# Side-chain edits in a minibinder against PasT (RatA)

The target was the ribosome association toxin PasT (RatA) from Carboxydocella.

Target sequence: MPKIRVSKWVAAPKAVVFPLAAAMEDYPKFMRNVKEVRIINREHNYAISAWKTEVDGRMICWLEEDRFYPEQGQIDYKLISGDLKKFEGSWVIEDKDGGSLVSLTVDFELGVPALAPLLNPILSKKTKENCLAMLEGIAGYVNRL

Starting binder sequence: MSEEFEKLKKLLEEFLKEQGLNSPEIKEKAEKILELYREGNDSEFFKEALDFMQLVKEDLKRR

Computed backbone of the complex, before any changes:
Amino acid sequence: MPKIRVSKWVAAPKAVVFPLAAAMEDYPKFMRNVKEVRIINREHNYAISAWKTEVDGRMICWLEEDRFYPEQGQIDYKLISGDLKKFEGSWVIEDKDGGSLVSLTVDFELGVPALAPLLNPILSKKTKENCLAMLEGIAGYVNRL
Amino acid sequence: MSEEFEKLKKLLEEFLKEQGLNSPEIKEKAEKILELYREGNDSEFFKEALDFMQLVKEDLKRR
């Protein structure tokens, strides 16, 4: 079961960074790999959204469910429509060294186990690269403030 | 490469049989994936494999 974890320190307090991570519809403004996020439904600390991202020139679309835990600095996400059996994880934002340590985790599972030996390494690499690009986007936005 | 290809082909065929995945579209996509793997076309293999997994997921949901 592939698990990915990426982290990046960001030069802003959690109170600044968590709202940026939670404002998913704004991601296209500062994350180069995210082309569109449209909120379908938003309730208190919960959202369903439609995503469009670009990977290797291919547009990948999905529906995502998010649960927000502001006091814990945590966002739990799960893809409810997409190509994989499971694609889910968490954002964790923690105060550290006068800024924030932003961590993003992904658990994924293929729906066709026969492909796992060949496809898991490829998906792990691409997923890690996309996650880092997202964290770089947040850090870059914060630095321009 | 021949040994890895035959292993992949066998595993994929067994998966389709065990899950009862016999639609023409799924079978055609599985054959395309095997051909792309044999040709060493990694970019198209990845793209077609994603499409294949979505087709399988949709088929299993209808049951």
């Amino acid at each position: 079961m592939p698990k990915i974890r990426v982290s990046k320190w960001v030069a802003a307090p959690k109170a600044v960074v968590f709202p940026l991570a939670a404002a998913m519809e704004d991601y296209p403004k500062f994350m180069r790999n995210v082309k569109e996020v449209r909120i379908i439904n938003r309730e208190h600390n919960y959202a369903i959204s439609a995503w469009k991202t670009e990977v290797d020139g291919r547009m990948i679309c999905w529906l995502e469910e998010d649960r927000f835990y502001p006091e814990q600095g945590q966002i739990d996400y799960k893809l409810i429509s997409g190509d994989l059996k499971k694609f889910e994880g968490s954002w964790v934002i923690e105060d550290k060294d006068g800024g924030s340590l932003v961590s993003l985790t992904v658990d994924f599972e293929l729906g066709v186990p026969a492909l796992a030996p060949l496809l898991n390494p490829i998906l792990s690499k691409k997923t890690k690269e996309n996650c880092l690009a997202m964290l770089e986007g947040i850090a870059g936005y914060v630095n321009r403030l | 490469m021949s040994e890895e290809f035959e292993k992949l082909k066998k595993l994929l065929e067994e998966f389709l049989k065990e899950q009862g995945l016999n639609s023409p579209e799924i079978k055609e996509k599985a054959e395309k994936i095997l051909e792309l793997y044999r040709e060493g076309n990694d970019s198209e293999f990845f793209k077609e494999a994603l499409d294949f997994m979505q087709l399988v997921k949709e088929d299993l949901k209808r049951r």

All structures and binding effects here are model predictions, and experiments might show something different.

## Binder helices 2 and 3

The first mutant, Leu50→Glu, was predicted to reduce binding relative to the starting design. It put a charge in place of a hydrophobic side chain in helix 3. Neither sequence could be placed reliably on the target, so contacts could not explain the loss.

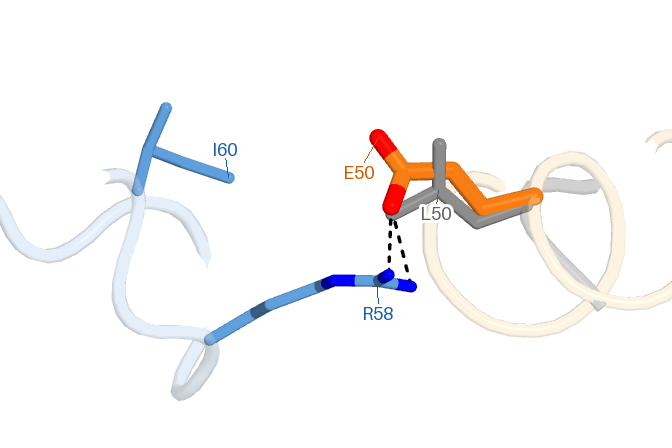
Leu50→Glu near target Arg58 and Ile60, with the old binder laid onto the new pose, the old side chain in gray, the new one in orange and target residues in blue. Throughout, dashed lines are the polar contacts of just the one model drawn; a bond that most other predictions lack is treated as absent in the text.

Relative to the starting design, Phe46→Met did not appreciably alter the predicted association. A flexible hydrophobic chain replaced an aromatic ring in helix 3, and the binding mode remained uncertain.

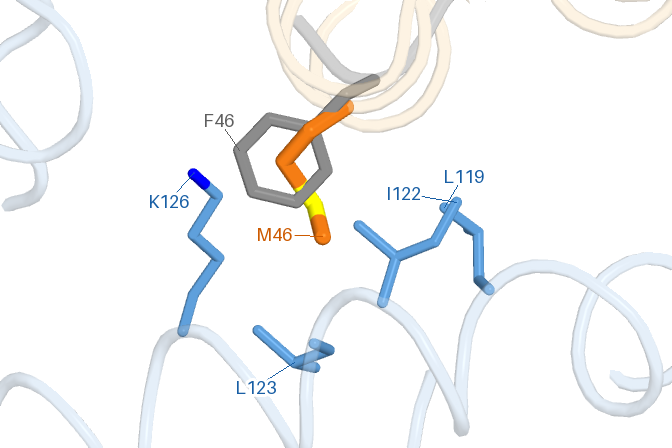
Phe46→Met with target Leu119, Ile122, Leu123 and Lys126.

The double mutant Ile33→Tyr/Asp51→Trp was predicted to bind more weakly than the starting design. It added large aromatic groups to helices 2 and 3 and removed a negative charge. No dependable pose emerged, and the loss could not be assigned to either edit.

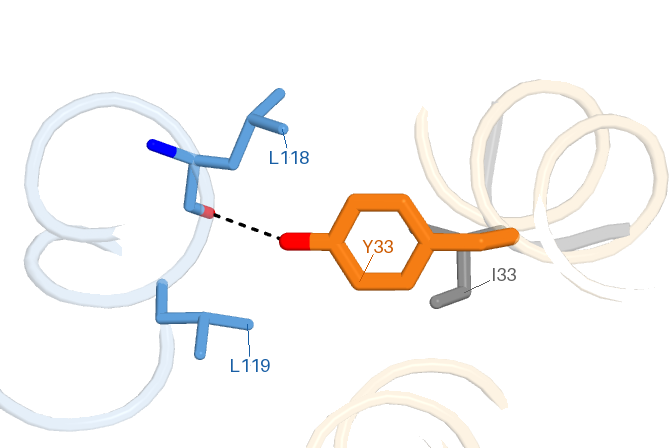
Ile33→Tyr near target Leu118 and Leu119, with the old binder laid onto the new pose.

With Lys47→Arg, computed binding stayed about where it had started. This helix 3 edit kept the positive charge while offering more hydrogen-bond donors, but the binder's placement was still unresolved.

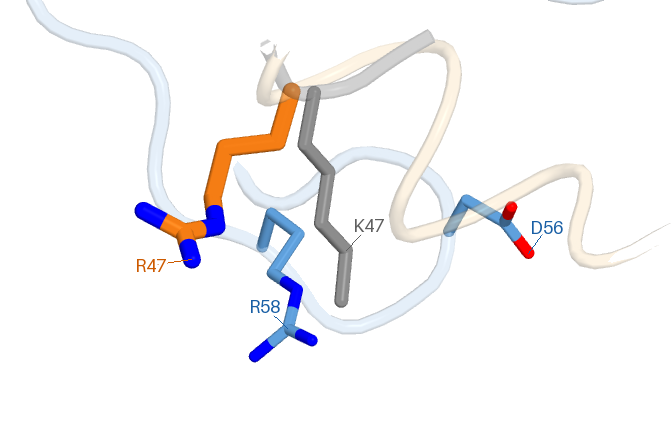
Lys47→Arg with target Asp56 and Arg58.

Introduced into the starting design, Lys57→Arg produced essentially no net change in predicted binding. The same conservative exchange, farther along helix 3, again left no contacts that could be trusted.

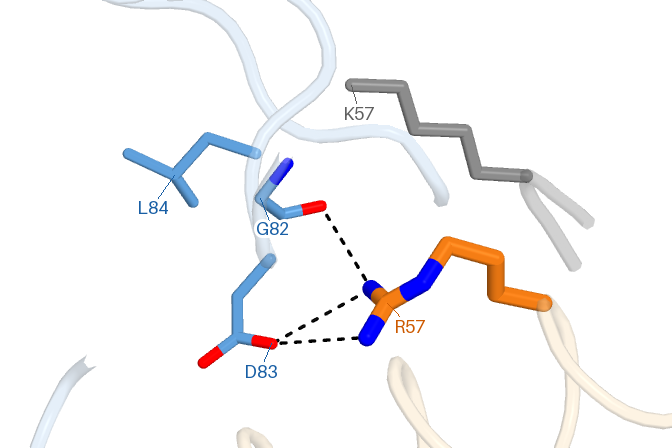
Lys57→Arg with target Gly82, Asp83 and Leu84.

With Leu50→Ile, the modelled complex seemed about as tightly bound as the starting one. Since glutamate had done worse here, hydrophobic character may have mattered more than branching, although the pose was too uncertain to confirm this.

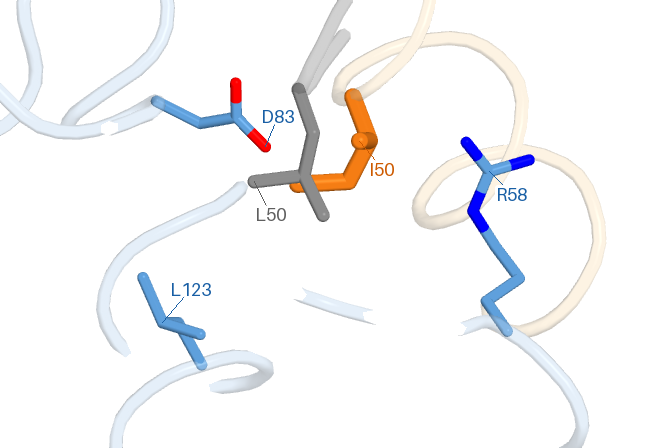
Leu50→Ile with target Arg58, Asp83 and Leu123.

## Along the face of helix 3

The Glu44→Gly mutant greatly improved predicted binding over the starting design and became the best design so far. The binder now had a defined pose, yet Gly44, early in helix 3, made no consistent contact with the target. Its effect was therefore probably indirect. Removing the glutamate may have relieved repulsion near target Asp56, which the neighbouring binder Ser43 engaged, or glycine may have let this end of the helix adjust.

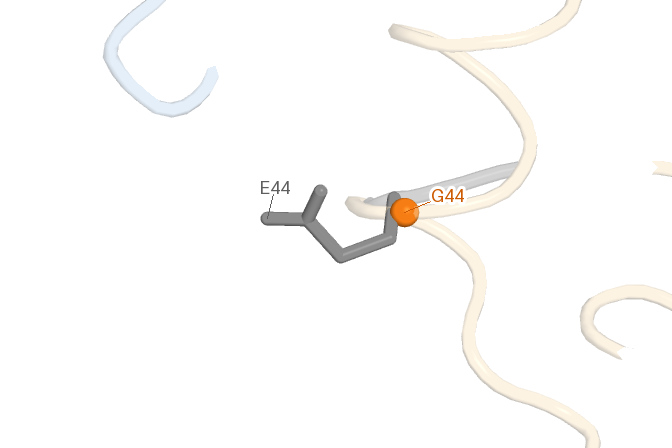
Glu44→Gly, with the old binder laid onto the new pose and no target residue close enough to be drawn.

Relative to the best design so far, Phe45→Ile weakened the predicted association. Both side chains lay against target Leu118 and Ile122, but the surrounding contacts shifted. Binder Leu12 moved from target Leu118 to Leu115, while binder Leu11 and Phe15 lost target Pro117 and Leu115, respectively. New contacts from binder Tyr37 and Lys47 did not compensate. The larger ring may have both covered the hydrophobic patch and supported helix 1 beside it.

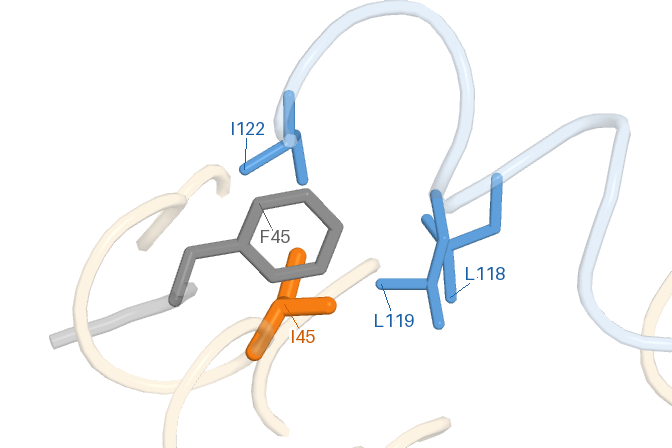
Phe45→Ile with target Leu118, Leu119 and Ile122.

The Lys57→Met mutant was predicted to bind more tightly than the best design so far and was carried forward. Lysine had only grazed target Gly82, Asp83 and Val112, whereas methionine settled against Val112. Binder Gln54 also gained a hydrogen bond to target Arg58. An uncharged chain plausibly suited the valine better, consistent with the lack of gain from arginine, though that was tried before the pose was defined.

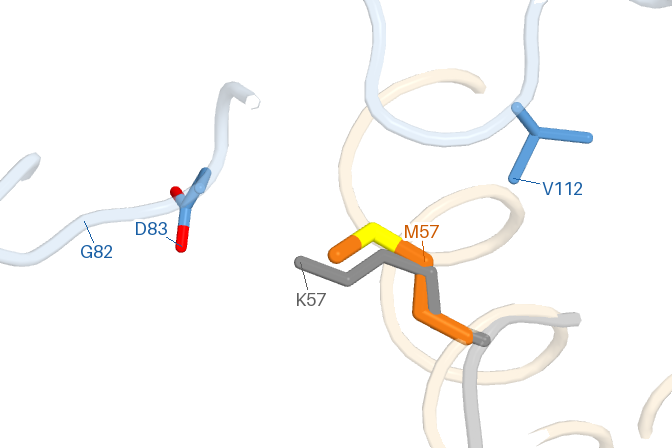
Lys57→Met with target Gly82, Asp83 and Val112.

With Val56→Ile, computed binding stayed essentially level, and valine was retained. Either side chain rested against target Val112. Binder Leu8 gained contact with target Pro117, and binder Met57 with target Gly111, but these additional contacts brought no evident benefit.

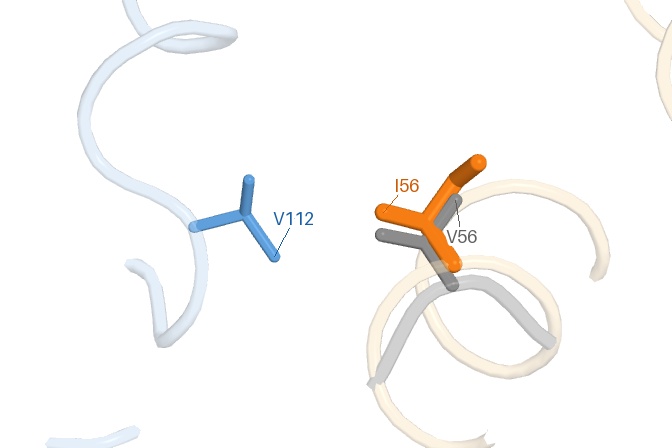
Val56→Ile with target Val112.

## The N-terminal turns of helix 3

Introduced into the best design so far, Asp42→Tyr produced a large loss in predicted binding. Aspartate had touched target Ile122 and formed a salt bridge with target Lys125, whereas tyrosine held no lasting contact. The pose shifted, and helix 1 exchanged its contacts with target Ala114, Pro117 and Leu118 for a different arrangement over Pro113 and Ala114. The charge pair probably helped hold the binder in register, which a bulky neutral ring could not do.

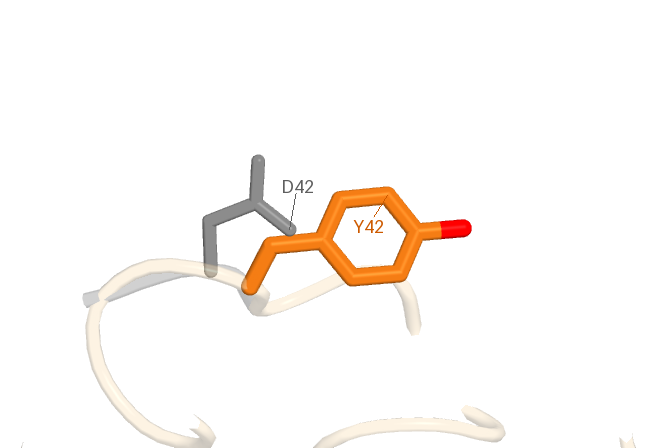
Asp42→Tyr, with the old binder laid onto the new pose and no target residue close enough to be drawn.

With Phe46→Leu, the modelled complex seemed far more loosely bound than the best design so far. Phenylalanine had spanned target Val55 and Ile60 in the strands and Ile122, Leu123 and Lys126 on the helical side. Leucine kept only the helical side, and the hydrogen bonds from binder Ser43 and Lys47 to target Asp56 disappeared, outweighing new contacts from binder Ala49 and Met53. The ring's reach across this pocket appeared important. Methionine had been neutral here, but in a binder with no settled pose to lose.

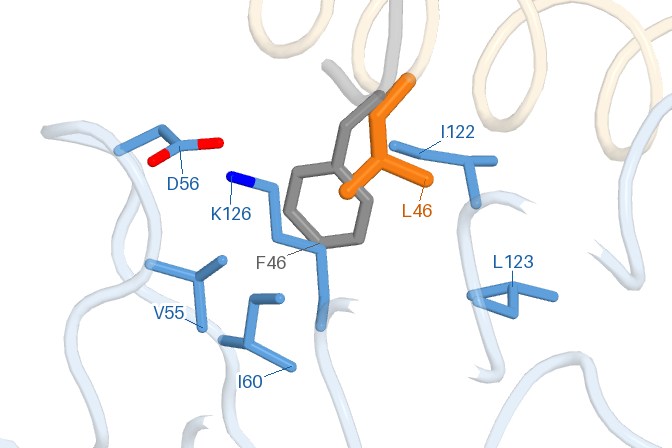
Phe46→Leu with target Val55, Asp56, Ile60, Ile122, Leu123 and Lys126.

The Ser43→Arg mutant reduced predicted binding relative to the best design so far. Serine had sat against target Asp56 and hydrogen-bonded to it. Arginine formed a salt bridge with that residue and a hydrogen bond to its backbone, but binder Phe46 lost target Ile60, and binder Lys47 lost its own bond to the Asp56 backbone. Accommodating the long side chain apparently cost more than the charge pair returned.

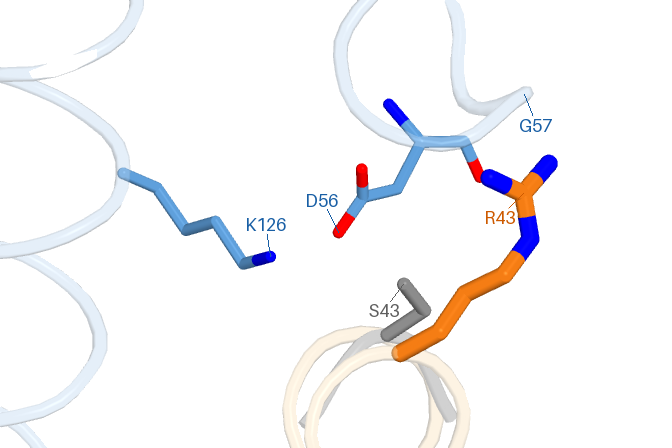
Ser43→Arg with target Asp56, Gly57 and Lys126.

Relative to the best design so far, Ser43→Asp sharply weakened the predicted association. The hydrogen bond to target Asp56 vanished, and the new aspartate found no stable partner, probably because the carboxylates repelled each other. The pose shifted, with helix 1 losing contacts to target Ala114, Pro117 and Leu118. Together, the edits at position 43 suggested a preference for a small, neutral hydrogen-bond donor.

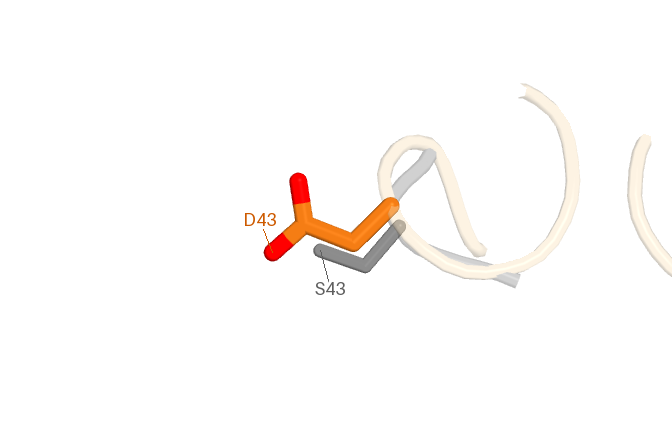
Ser43→Asp, with the old binder laid onto the new pose and no target residue close enough to be drawn.

## Around target Leu118 and Leu119

The Ile33→Leu mutant was predicted to bind more tightly than the best design so far and was kept. Isoleucine, in helix 2, had just brushed target Leu118, and leucine lightly reached both Leu118 and Leu119. Binder Leu8 gained target Pro117, while binder Gln54 lost its hydrogen bond to target Arg58 and binder Val56 left target Val112. These mixed changes did not clearly explain the gain. Leucine's greater helix propensity or its fit within the binder may have contributed.

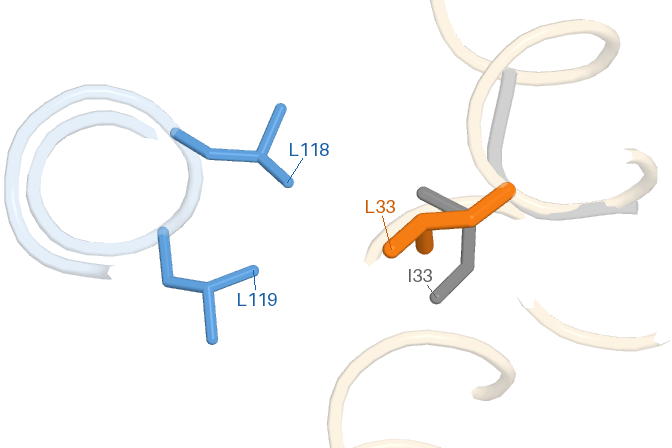
Ile33→Leu with target Leu118 and Leu119.

With Leu8→Met/Met53→Leu, computed binding went up relative to the best design so far, and both edits were retained. In helix 1, Met8 kept the contacts that leucine had made with target Pro117 and Leu118. In helix 3, position 53 moved from target Leu110 and Leu119 to Asp83. Binder Leu11 gained target Leu115, Tyr37 gained Leu118 and Met57 gained Asp83, while binder Lys47 lost a backbone hydrogen bond to target Arg58. A better overall fit was plausible, but neither edit was tested alone.

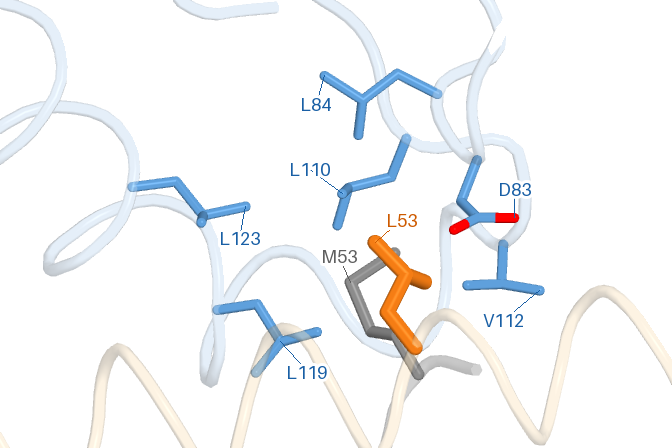
Met53→Leu with target Asp83, Leu84, Leu110, Val112, Leu119 and Leu123.

## The complex as a whole

The best design overall carried Leu8→Met/Ile33→Leu/Glu44→Gly/Met53→Leu/Lys57→Met. It was predicted to bind far better than the starting design, through a confidently modelled interface.

Final binder sequence: MSEEFEKMKKLLEEFLKEQGLNSPEIKEKAEKLLELYREGNDSGFFKEALDFLQLVMEDLKRR

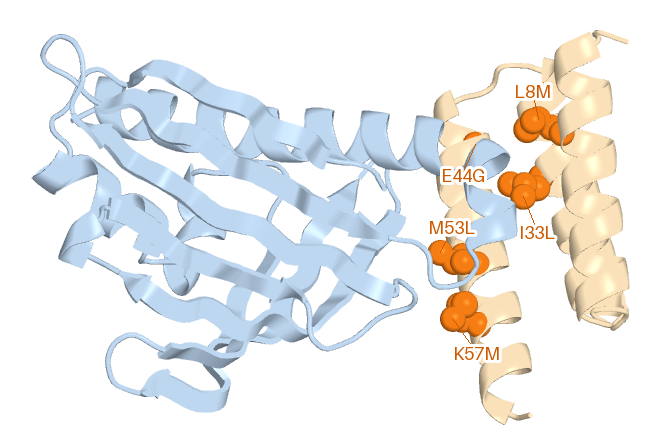
The whole final complex, with the target in pale blue, the binder in pale orange and the side chains that differ from the start as orange spheres.

The predictions favored a hydrophobic face with well-matched polar groups at its edge. At its centre, binder Phe46 bridged target Val55 and Ile60 to Ile122, Leu123 and Lys126, while binder Phe45 covered target Leu118 and Ile122. Both positions preferred the aromatic ring to a smaller branched chain. Binder Met8, Leu11, Leu12, Phe15 and Tyr37 extended the nonpolar cover over target Val112, Ala114, Leu115, Pro117 and Leu118. Binder Leu50 lay against target Arg58 and Ile60, in keeping with the preference there for a hydrophobic residue over glutamate.

At the edge, the models favored aspartate at binder position 42, paired with target Lys125, and a small neutral donor at position 43 for target Asp56. Binder Lys47 bonded to the Asp56 backbone, and binder Asp51 formed a salt bridge with target Arg58, although its contribution was never isolated. Away from the strongest contacts, the predictions preferred glycine to glutamate at 44, leucine to isoleucine at 33 and methionine to lysine at 57, which ended beside Leu53 against target Asp83. They argued against shrinking either central phenylalanine, trading the charge at 42 for aromatic bulk, or placing an acidic or long basic side chain at 43.